The target is an immunity 22 family protein from Priestia koreensis.

Target sequence: MEKQGVVSIWLGTFASTQLLDEYTFISYDEEDDIKAPFFQDFRIDLLDVDDDFMEKEKIEKPSSSLSELLEGVSYDDIIVPQLNSTHLKRSYNTIILLYNYDYKERLRSVGNVDFIAAVHYK

Starting nanobody, numbered sequentially along the chain: EVQLQESGGGLVQAGGSLRLSCAASGRTRSIKIMGWFRQAPGKEREFVAEISRKDGSTYYADSVKGRFTISRDNAKNTVYLQMNSLKPEDTAVYYCAANKLPDDPYRYWGQGTQVTVSS

Modelled complex:
């Protein structure tokens, strides 16, 4: 659900930046339907999201450290300390953040992408 | 993790032109806006121009409208500032800046490039 001052955080594994871009893209130009793979997989209502408030990156070297994965994201000085007790069970090479969205679905994983947490950033 | 590198500064006569470049490297996938700021000796840093990486929308400070043009090359992660009709009061260190959220304060800054306009 839309919620100002909350950021929802996913981690994943992608072979390339192009595959990440394709996964996170929202297509309005398809003749049949809107295509939004990430949002459809996690059952995220596009009406609750401003895609300009998405932050995503593929990291060259995989890591199991949230502080390494989230280095340099917007509001990292507020976000990262809230995750100090969160321990990752595997390495990831990809981050996806949705600002002003609080992920409430019970579905936490699709393929190689895992929902990690929703935290305050403001 | 985002590095911004300015280039193209120098000395130029009043009425002349100069083109600045800023190349972004590192974790650049979610850069939303890039822009230029400047700081003259003894003055506060001031906004000059910005451009959206998504749709190319631009915004300029009133003091440079009609004289300066910001443009982008998204394939090179680079923005340019074309400065025409330069005046001595345009003398400053010019900084490239970027953010990853549309309404966030600029978080990433370059080291700056000196522009000197002689009368």
């Amino acid at each position: 659900m839309e919620k100002q001052g909350v950021v929802s955080i996913w981690l994943g594994t992608f072979a390339s930046t192009q595959l990440l871009d394709e996964y996170t893209f929202i297509s309005y130009d398809e003749e049949d339907d809107i295509k939004a793979p990430f949002f459809q997989d996690f059952r995220i209502d596009l009406l609750d999201v401003d895609d300009d408030f998405m932050e995503k990156e593929k990291i060259e070297k995989p890591s199991s450290s949230l502080s390494e994965l989230l280095e340099g994201v917007s509001y990292d000085d507020i976000i990262v300390p809230q995750l100090n007790s969160t321990h990752l069970k595997r390495s990831y090479n990809t981050i996806i953040l949705l600002y002003n969205y609080d992920y409430k679905e019970r579905l936490r994983s699709v393929g190689n992408v895992d929902f990690i947490a929703a935290v305050h950033y403001k | 993790e985002v590095q911004l590198q300015e280039s193209g500064g120098g000395l130029v006569q009043a009425g002349g032109s100069l083109r600045l470049s800023c190349a972004a490297s590192g974790r650049t996938r979610s850069i939303k806006i890039m822009g230029w700021f400047r700081q003259a000796p003894g003055k506060e840093r001031e906004f000059v121009a910005e451009i959206s990486r998504k749709d190319g929308s631009t915004y300029y400070a009133d003091s440079v409208k009609g004289r300066f043009t910001i443009s982008r090359d998204n394939a090179k992660n680079t923005v340019y500032l074309q400065m025409n009709s330069l005046k001595p009061e345009d003398t400053a260190v010019y900084y490239c800046a970027a953010n990853k959220l549309p309404d966030d304060p600029y978080r990433y800054w370059g080291q700056g490039t000196q522009v000197t306009v002689s009368s």

All structures and binding outcomes here come from computation, not measurement.

Problem: The starting nanobody is the incumbent, or best design so far. How does its mutant K32Q+P102I+Y108H compare?

Solution: It is far less likely to bind, by the model, and cannot be placed reliably. Originally, binder K32 hydrogen-bonds to the backbone of target M54, P102 rests against target D52 and F53, and Y108 hydrogen-bonds to target G72's backbone. Disturbing any of these could be responsible.

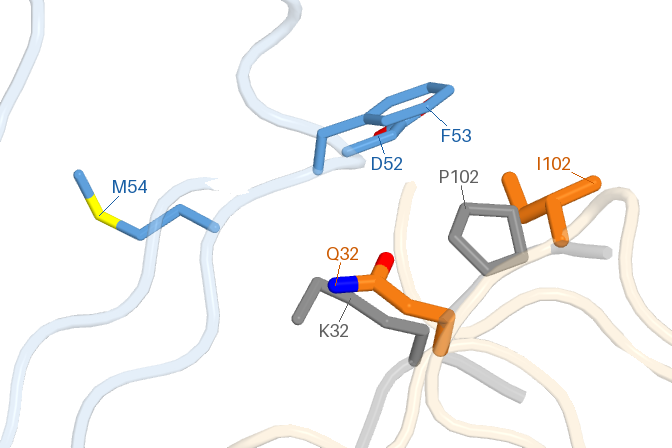
K32Q and P102I near target D52, F53 and M54, with old side chains gray, new ones orange and target residues blue. Throughout, dashed lines are the polar contacts of just the one model drawn; a bond that most other predictions lack is treated as absent in the text.

Problem: What does S30L+K32R+P102I do to the incumbent?

Solution: It is predicted to impair binding severely. Binder S30, in CDR1, lies against target E55 and hydrogen-bonds to target K56's backbone. Leucine lacks the hydroxyl and needs more room, though with no dependable pose that explanation is tentative.

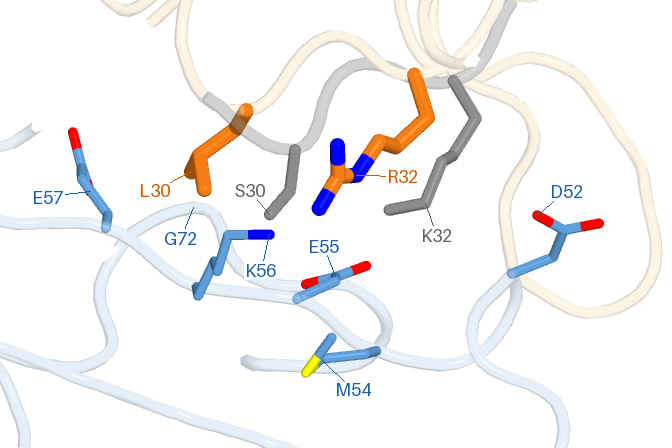
S30L and K32R beside target D52, M54, E55 and K56.

Problem: How does S30W+P102V+R107N fare?

Solution: Affinity is expected to fall sharply, and no convincing complex emerges. Tryptophan may crowd the serine's site, while asparagine shortens the CDR3 side chain that lay against target S74.

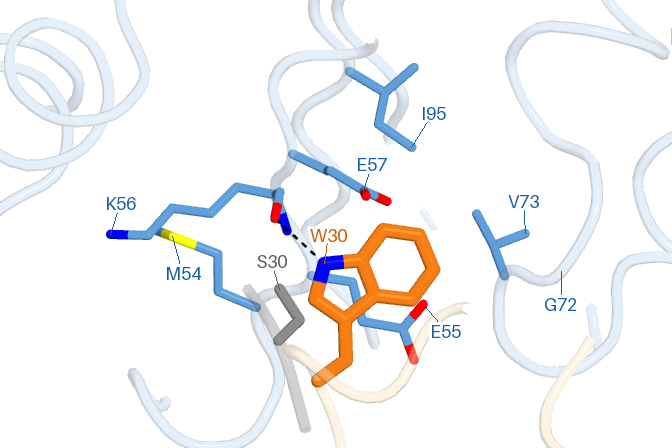
S30W with target E55, K56 and V73.

Problem: What follows from S30N+K32M+R107Y?

Solution: The set is predicted to be very harmful, leaving the binder's position uncertain. Methionine resembles lysine in shape but lacks the amine, plausibly a loss beside acidic target D52 and the backbone of M54.

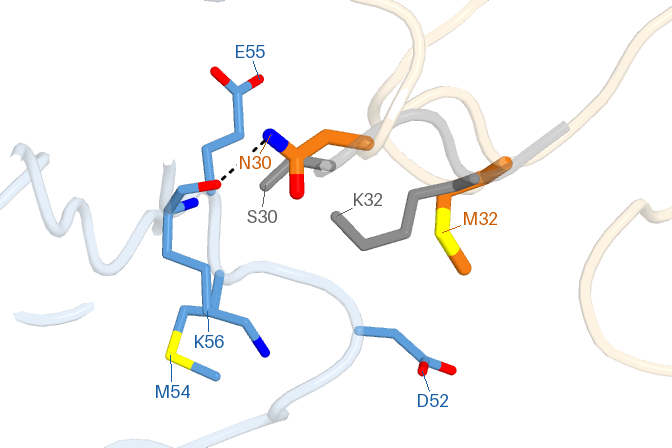
S30N and K32M near target D52, M54, E55 and K56.

Problem: How does T28I+D104E+R107K compare?

Solution: This mutant is expected to enhance affinity and becomes the incumbent. Binder E104 keeps the aspartate's hydrogen bond to target Y75 and, being longer, reaches target K122 for a salt bridge. K107 still lies against target S74, adding V73 and a salt bridge to D76. I28 retains its backbone hydrogen bond to target E57, while binder D103 leaves target F53. The new charge pairs probably explain the gain, although neither is tested alone.

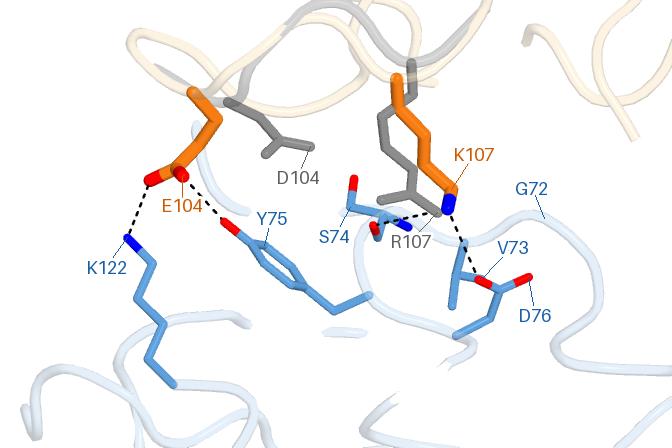
R107K and D104E with target V73, S74, Y75, D76 and K122.

Problem: What happens with R27N+L101R+Y108F?

Solution: By the model, binding becomes much less likely. The incumbent's L101 nestles among target F53, S74, Y75 and Y99, a largely aromatic patch that probably disfavors a charge. Phenylalanine at binder 108 also lacks tyrosine's hydrogen-bonding hydroxyl. The mutant's own contacts are unresolved.

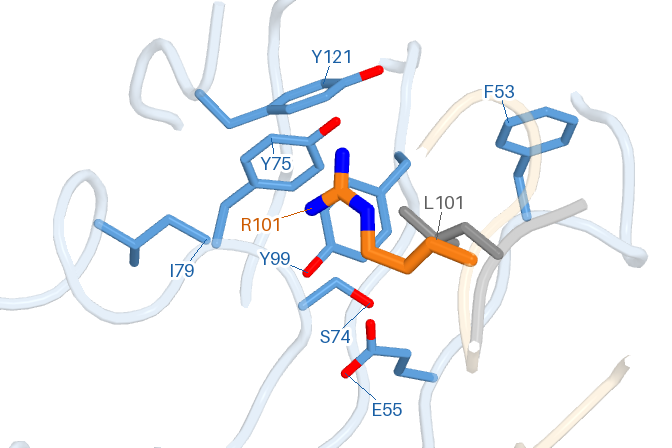
L101R, overlaid on the incumbent's pose, among target F53, S74, Y75 and Y99.

Problem: What is the effect of R27K+S30F+Y108W?

Solution: It is predicted to diminish binding greatly, with no trustworthy pose. Binder R27 lies along target E57 and I59 and hydrogen-bonds to the backbones of E68, L69 and E71. Lysine keeps the charge but may not reproduce that network, and both other substitutions add bulk.

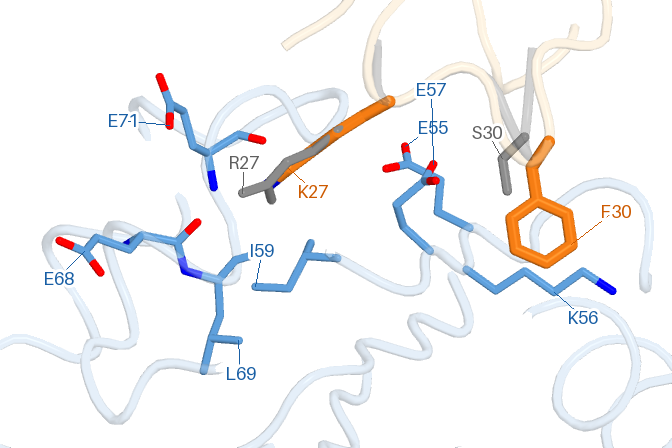
R27K and S30F, superimposed on the incumbent's pose, near target E55, E57, E68, L69 and E71.

Problem: How does I28L+S30V+E104D perform?

Solution: A large drop in affinity is expected, and the placement is unreliable. Restoring aspartate at binder 104 presumably forfeits the bridge to target K122. The starting design manages without that bridge, however, so suspicion also falls on the CDR1 substitutions, especially the loss of S30's hydroxyl.

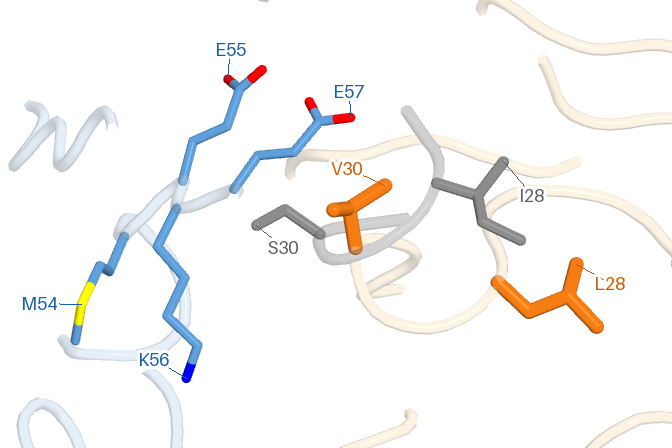
S30V and I28L alongside target E55, K56 and E57.

Problem: What results from R27N+S30F+Y108V?

Solution: These substitutions are predicted to impair binding heavily. Binder N27 only grazes target E57, losing the arginine's network, and V108 has no lasting contact. F30 rests on target E55, K56, E57 and V73, but serine's hydrogen bond disappears, as do the backbone bonds from binder I28 and R29 to target E57. Binder K54 gains a salt bridge to target D51 and K107 meets target Y75, apparently too little compensation.

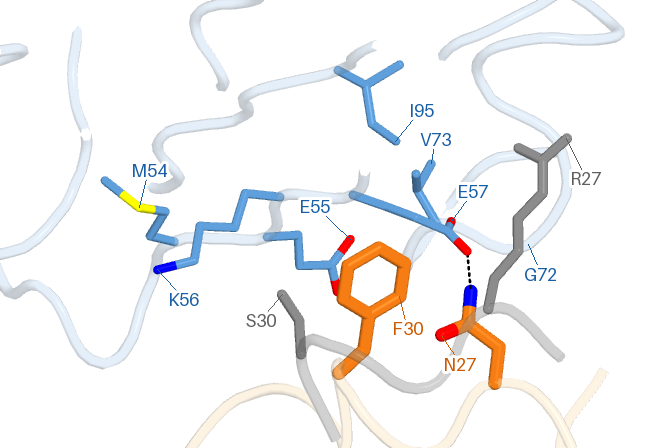
S30F and R27N with target E55, K56, E57 and V73.

Problem: Where does R27G+R29Y+L101I leave the design?

Solution: It is far less likely to bind, by the model, which finds no settled arrangement. Glycine removes the R27 side chain, tyrosine cannot form R29's salt bridge to target D21, and isoleucine reshapes the contact with the aromatic patch.

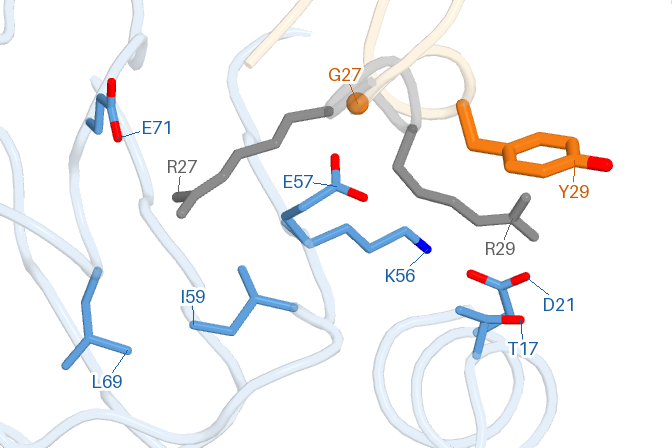
R29Y and R27G, laid over the incumbent's pose, near target D21, K56, E57 and L69.

Problem: How about R27Q+L101F+P102S?

Solution: The trio is predicted to be strongly harmful and yields no credible complex. Glutamine offers fewer hydrogen-bond donors than R27, and phenylalanine, although hydrophobic, may fit poorly in the space L101 fills.

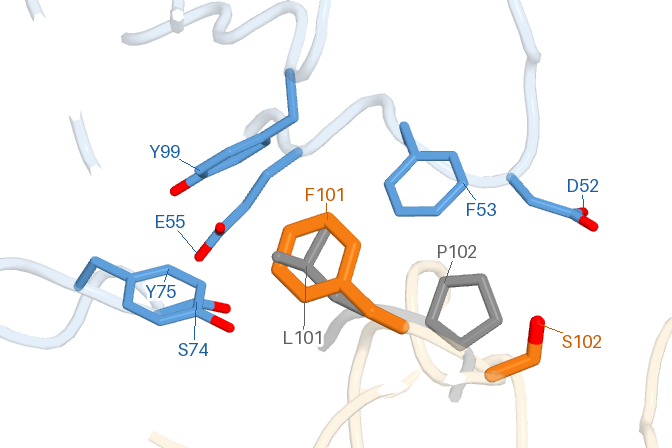
L101F and P102S with target D52, F53, Y75 and Y99.

Problem: What does I33D do?

Solution: It is predicted to be harmless, with no clear benefit, so the incumbent stays. Neither residue at binder 33 makes a sustained target contact, which probably explains the tolerance.

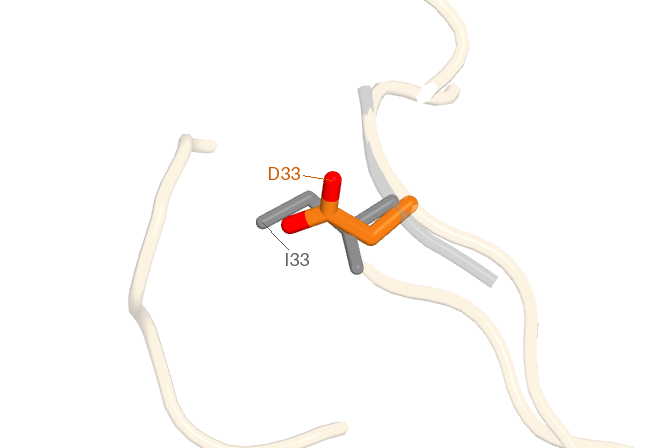
I33D, with no target residue close enough to draw.

Problem: How does G26K+P102L+Y108F fare?

Solution: Predicted binding diminishes steeply, and the pose is doubtful. Binder G26 only brushes target E57, but glycine may permit a loop shape that lysine resists. Y108 again loses its hydroxyl, and P102 is replaced beside target F53, so the cause remains open.

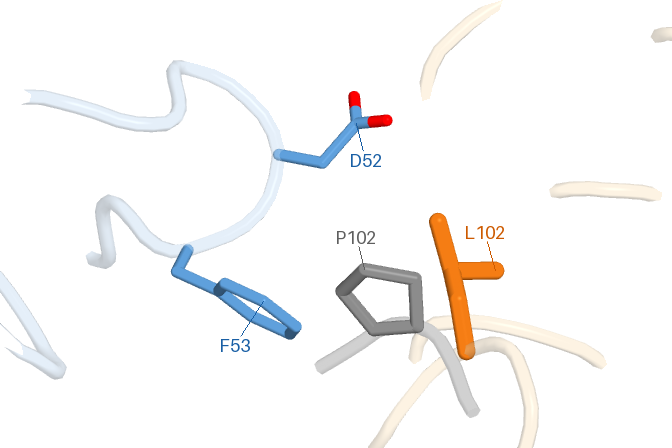
P102L next to target D52 and F53.

Problem: What is the effect of R29H?

Solution: It is predicted to boost binding, and the mutant becomes the incumbent. Histidine trades arginine's salt bridge with target D21 for a hydrogen bond, adds contact with target T17, and keeps the K56 contact and E57 backbone bond. Binder I28 loses its bond to target E57, and Y108 its packing on target G72. The compact ring seems to suit this site better.

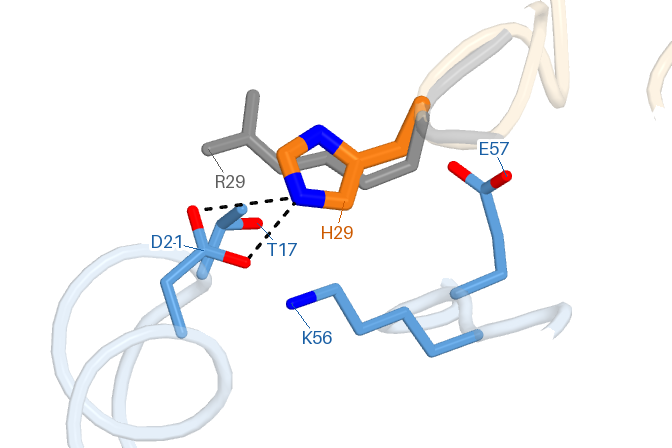
R29H among target T17, D21, K56 and E57.

Problem: What comes of S30K+K54R+L101W?

Solution: The combination is expected to reduce affinity drastically, and no firm pose is found. Arginine could preserve the salt bridge from binder K54, in CDR2, to target D52, so the added bulk at binder 30 and 101 seems the likelier trouble.

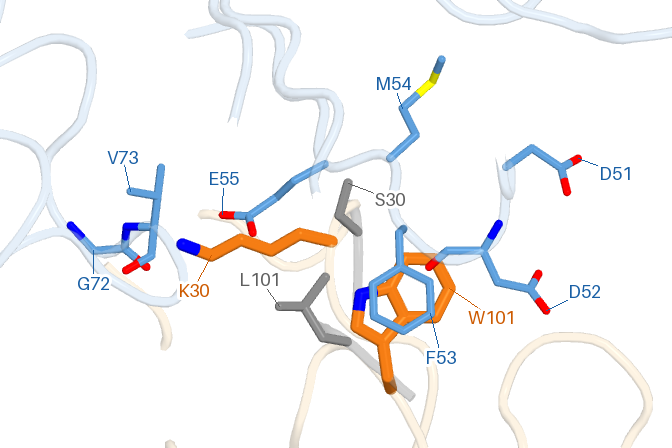
L101W and S30K, overlaid on the incumbent's pose, near target F53, E55 and V73.

Problem: How does S30K+K54T+Y108D compare?

Solution: By the model, it is much less likely to bind, with its orientation undetermined. Threonine cannot form a salt bridge with target D52, and aspartate replaces the tyrosine at target G72 with a short side chain that an acidic surface may repel.

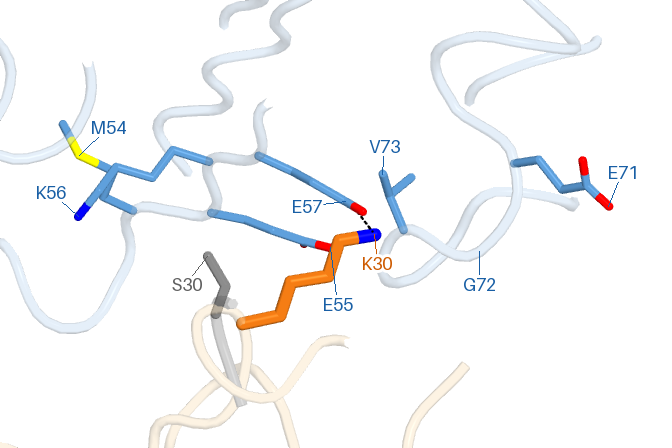
S30K beside target E55, K56 and E57.

Problem: What happens with I33D+P102R+D103G?

Solution: This mutant is predicted to improve binding and takes over as incumbent. Binder R102 stays against target D52 and adds a backbone-to-backbone hydrogen bond, which proline, lacking an amide hydrogen, cannot donate. Binder E104 takes up the contact with target F53, and Y108 rests on target G72 again. D33 and G103 make no stable contacts. Since I33D alone is neutral, the CDR3 pair probably matters. Other replacements for P102 appear only in poor mutants, so arginine's charge or glycine's flexibility may also count.

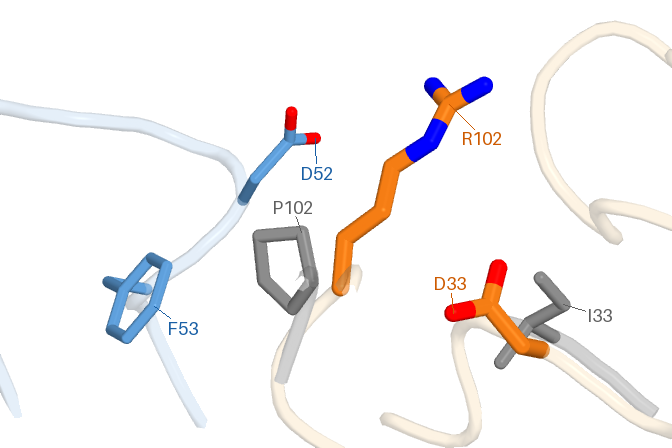
P102R and I33D, with target D52 and F53.

Problem: What does H29Q+K32R+L101F do?

Solution: It is predicted to impair binding badly, and its contacts cannot be assigned reliably. Glutamine removes the ring lying against target T17, while the larger residues may disturb K32's bond to target M54 and L101's fit among the aromatics.

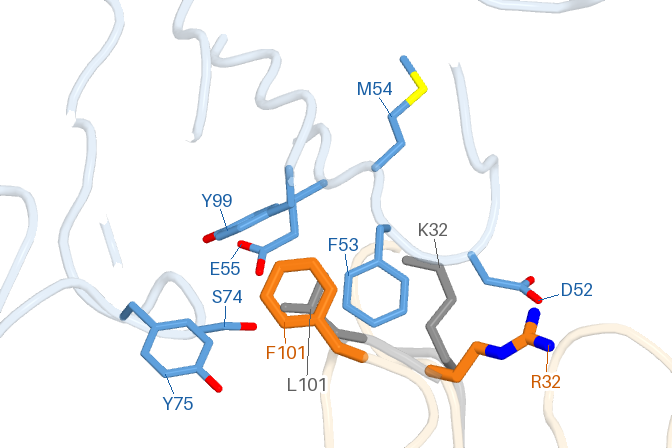
L101F and K32R, superimposed on the incumbent's pose, near target D52, F53, M54, Y75 and Y99.

The best design overall carries T28I+R29H+I33D+P102R+D103G+D104E+R107K. It has a confidently modelled interface and is predicted to be far more likely to bind than the start.

Final sequence: EVQLQESGGGLVQAGGSLRLSCAASGRIHSIKDMGWFRQAPGKEREFVAEISRKDGSTYYADSVKGRFTISRDNAKNTVYLQMNSLKPEDTAVYYCAANKLRGEPYKYWGQGTQVTVSS

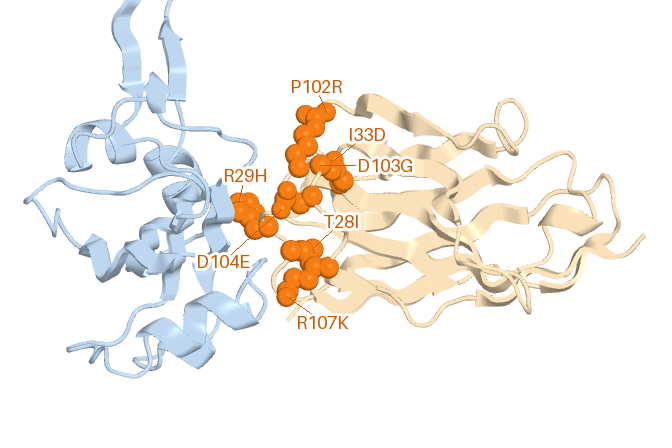
The final complex, with the target pale blue, the binder pale orange and changed side chains as orange spheres.

For this target, the predictions favor hydrogen bonds to its exposed backbone: from binder R27 to target E68, L69 and E71, from small, polar S30 to target K56, from K32 to target M54, and from K100 and Y108 to target G72. They also favor leucine at binder 101 in the aromatic patch and histidine at 29 beside target T17 and D21. Complementary charges complete the interface, pairing binder K54 with target D52, E104 with K122, and K107 with D76. Arginine at binder 102, accompanied by G103, supplies a backbone bond to target D52.

The predictions discourage enlarging binder S30 or replacing R27, K32, L101 or Y108, even conservatively. Each of those warnings rests on combined substitutions, so no single one is shown to be at fault.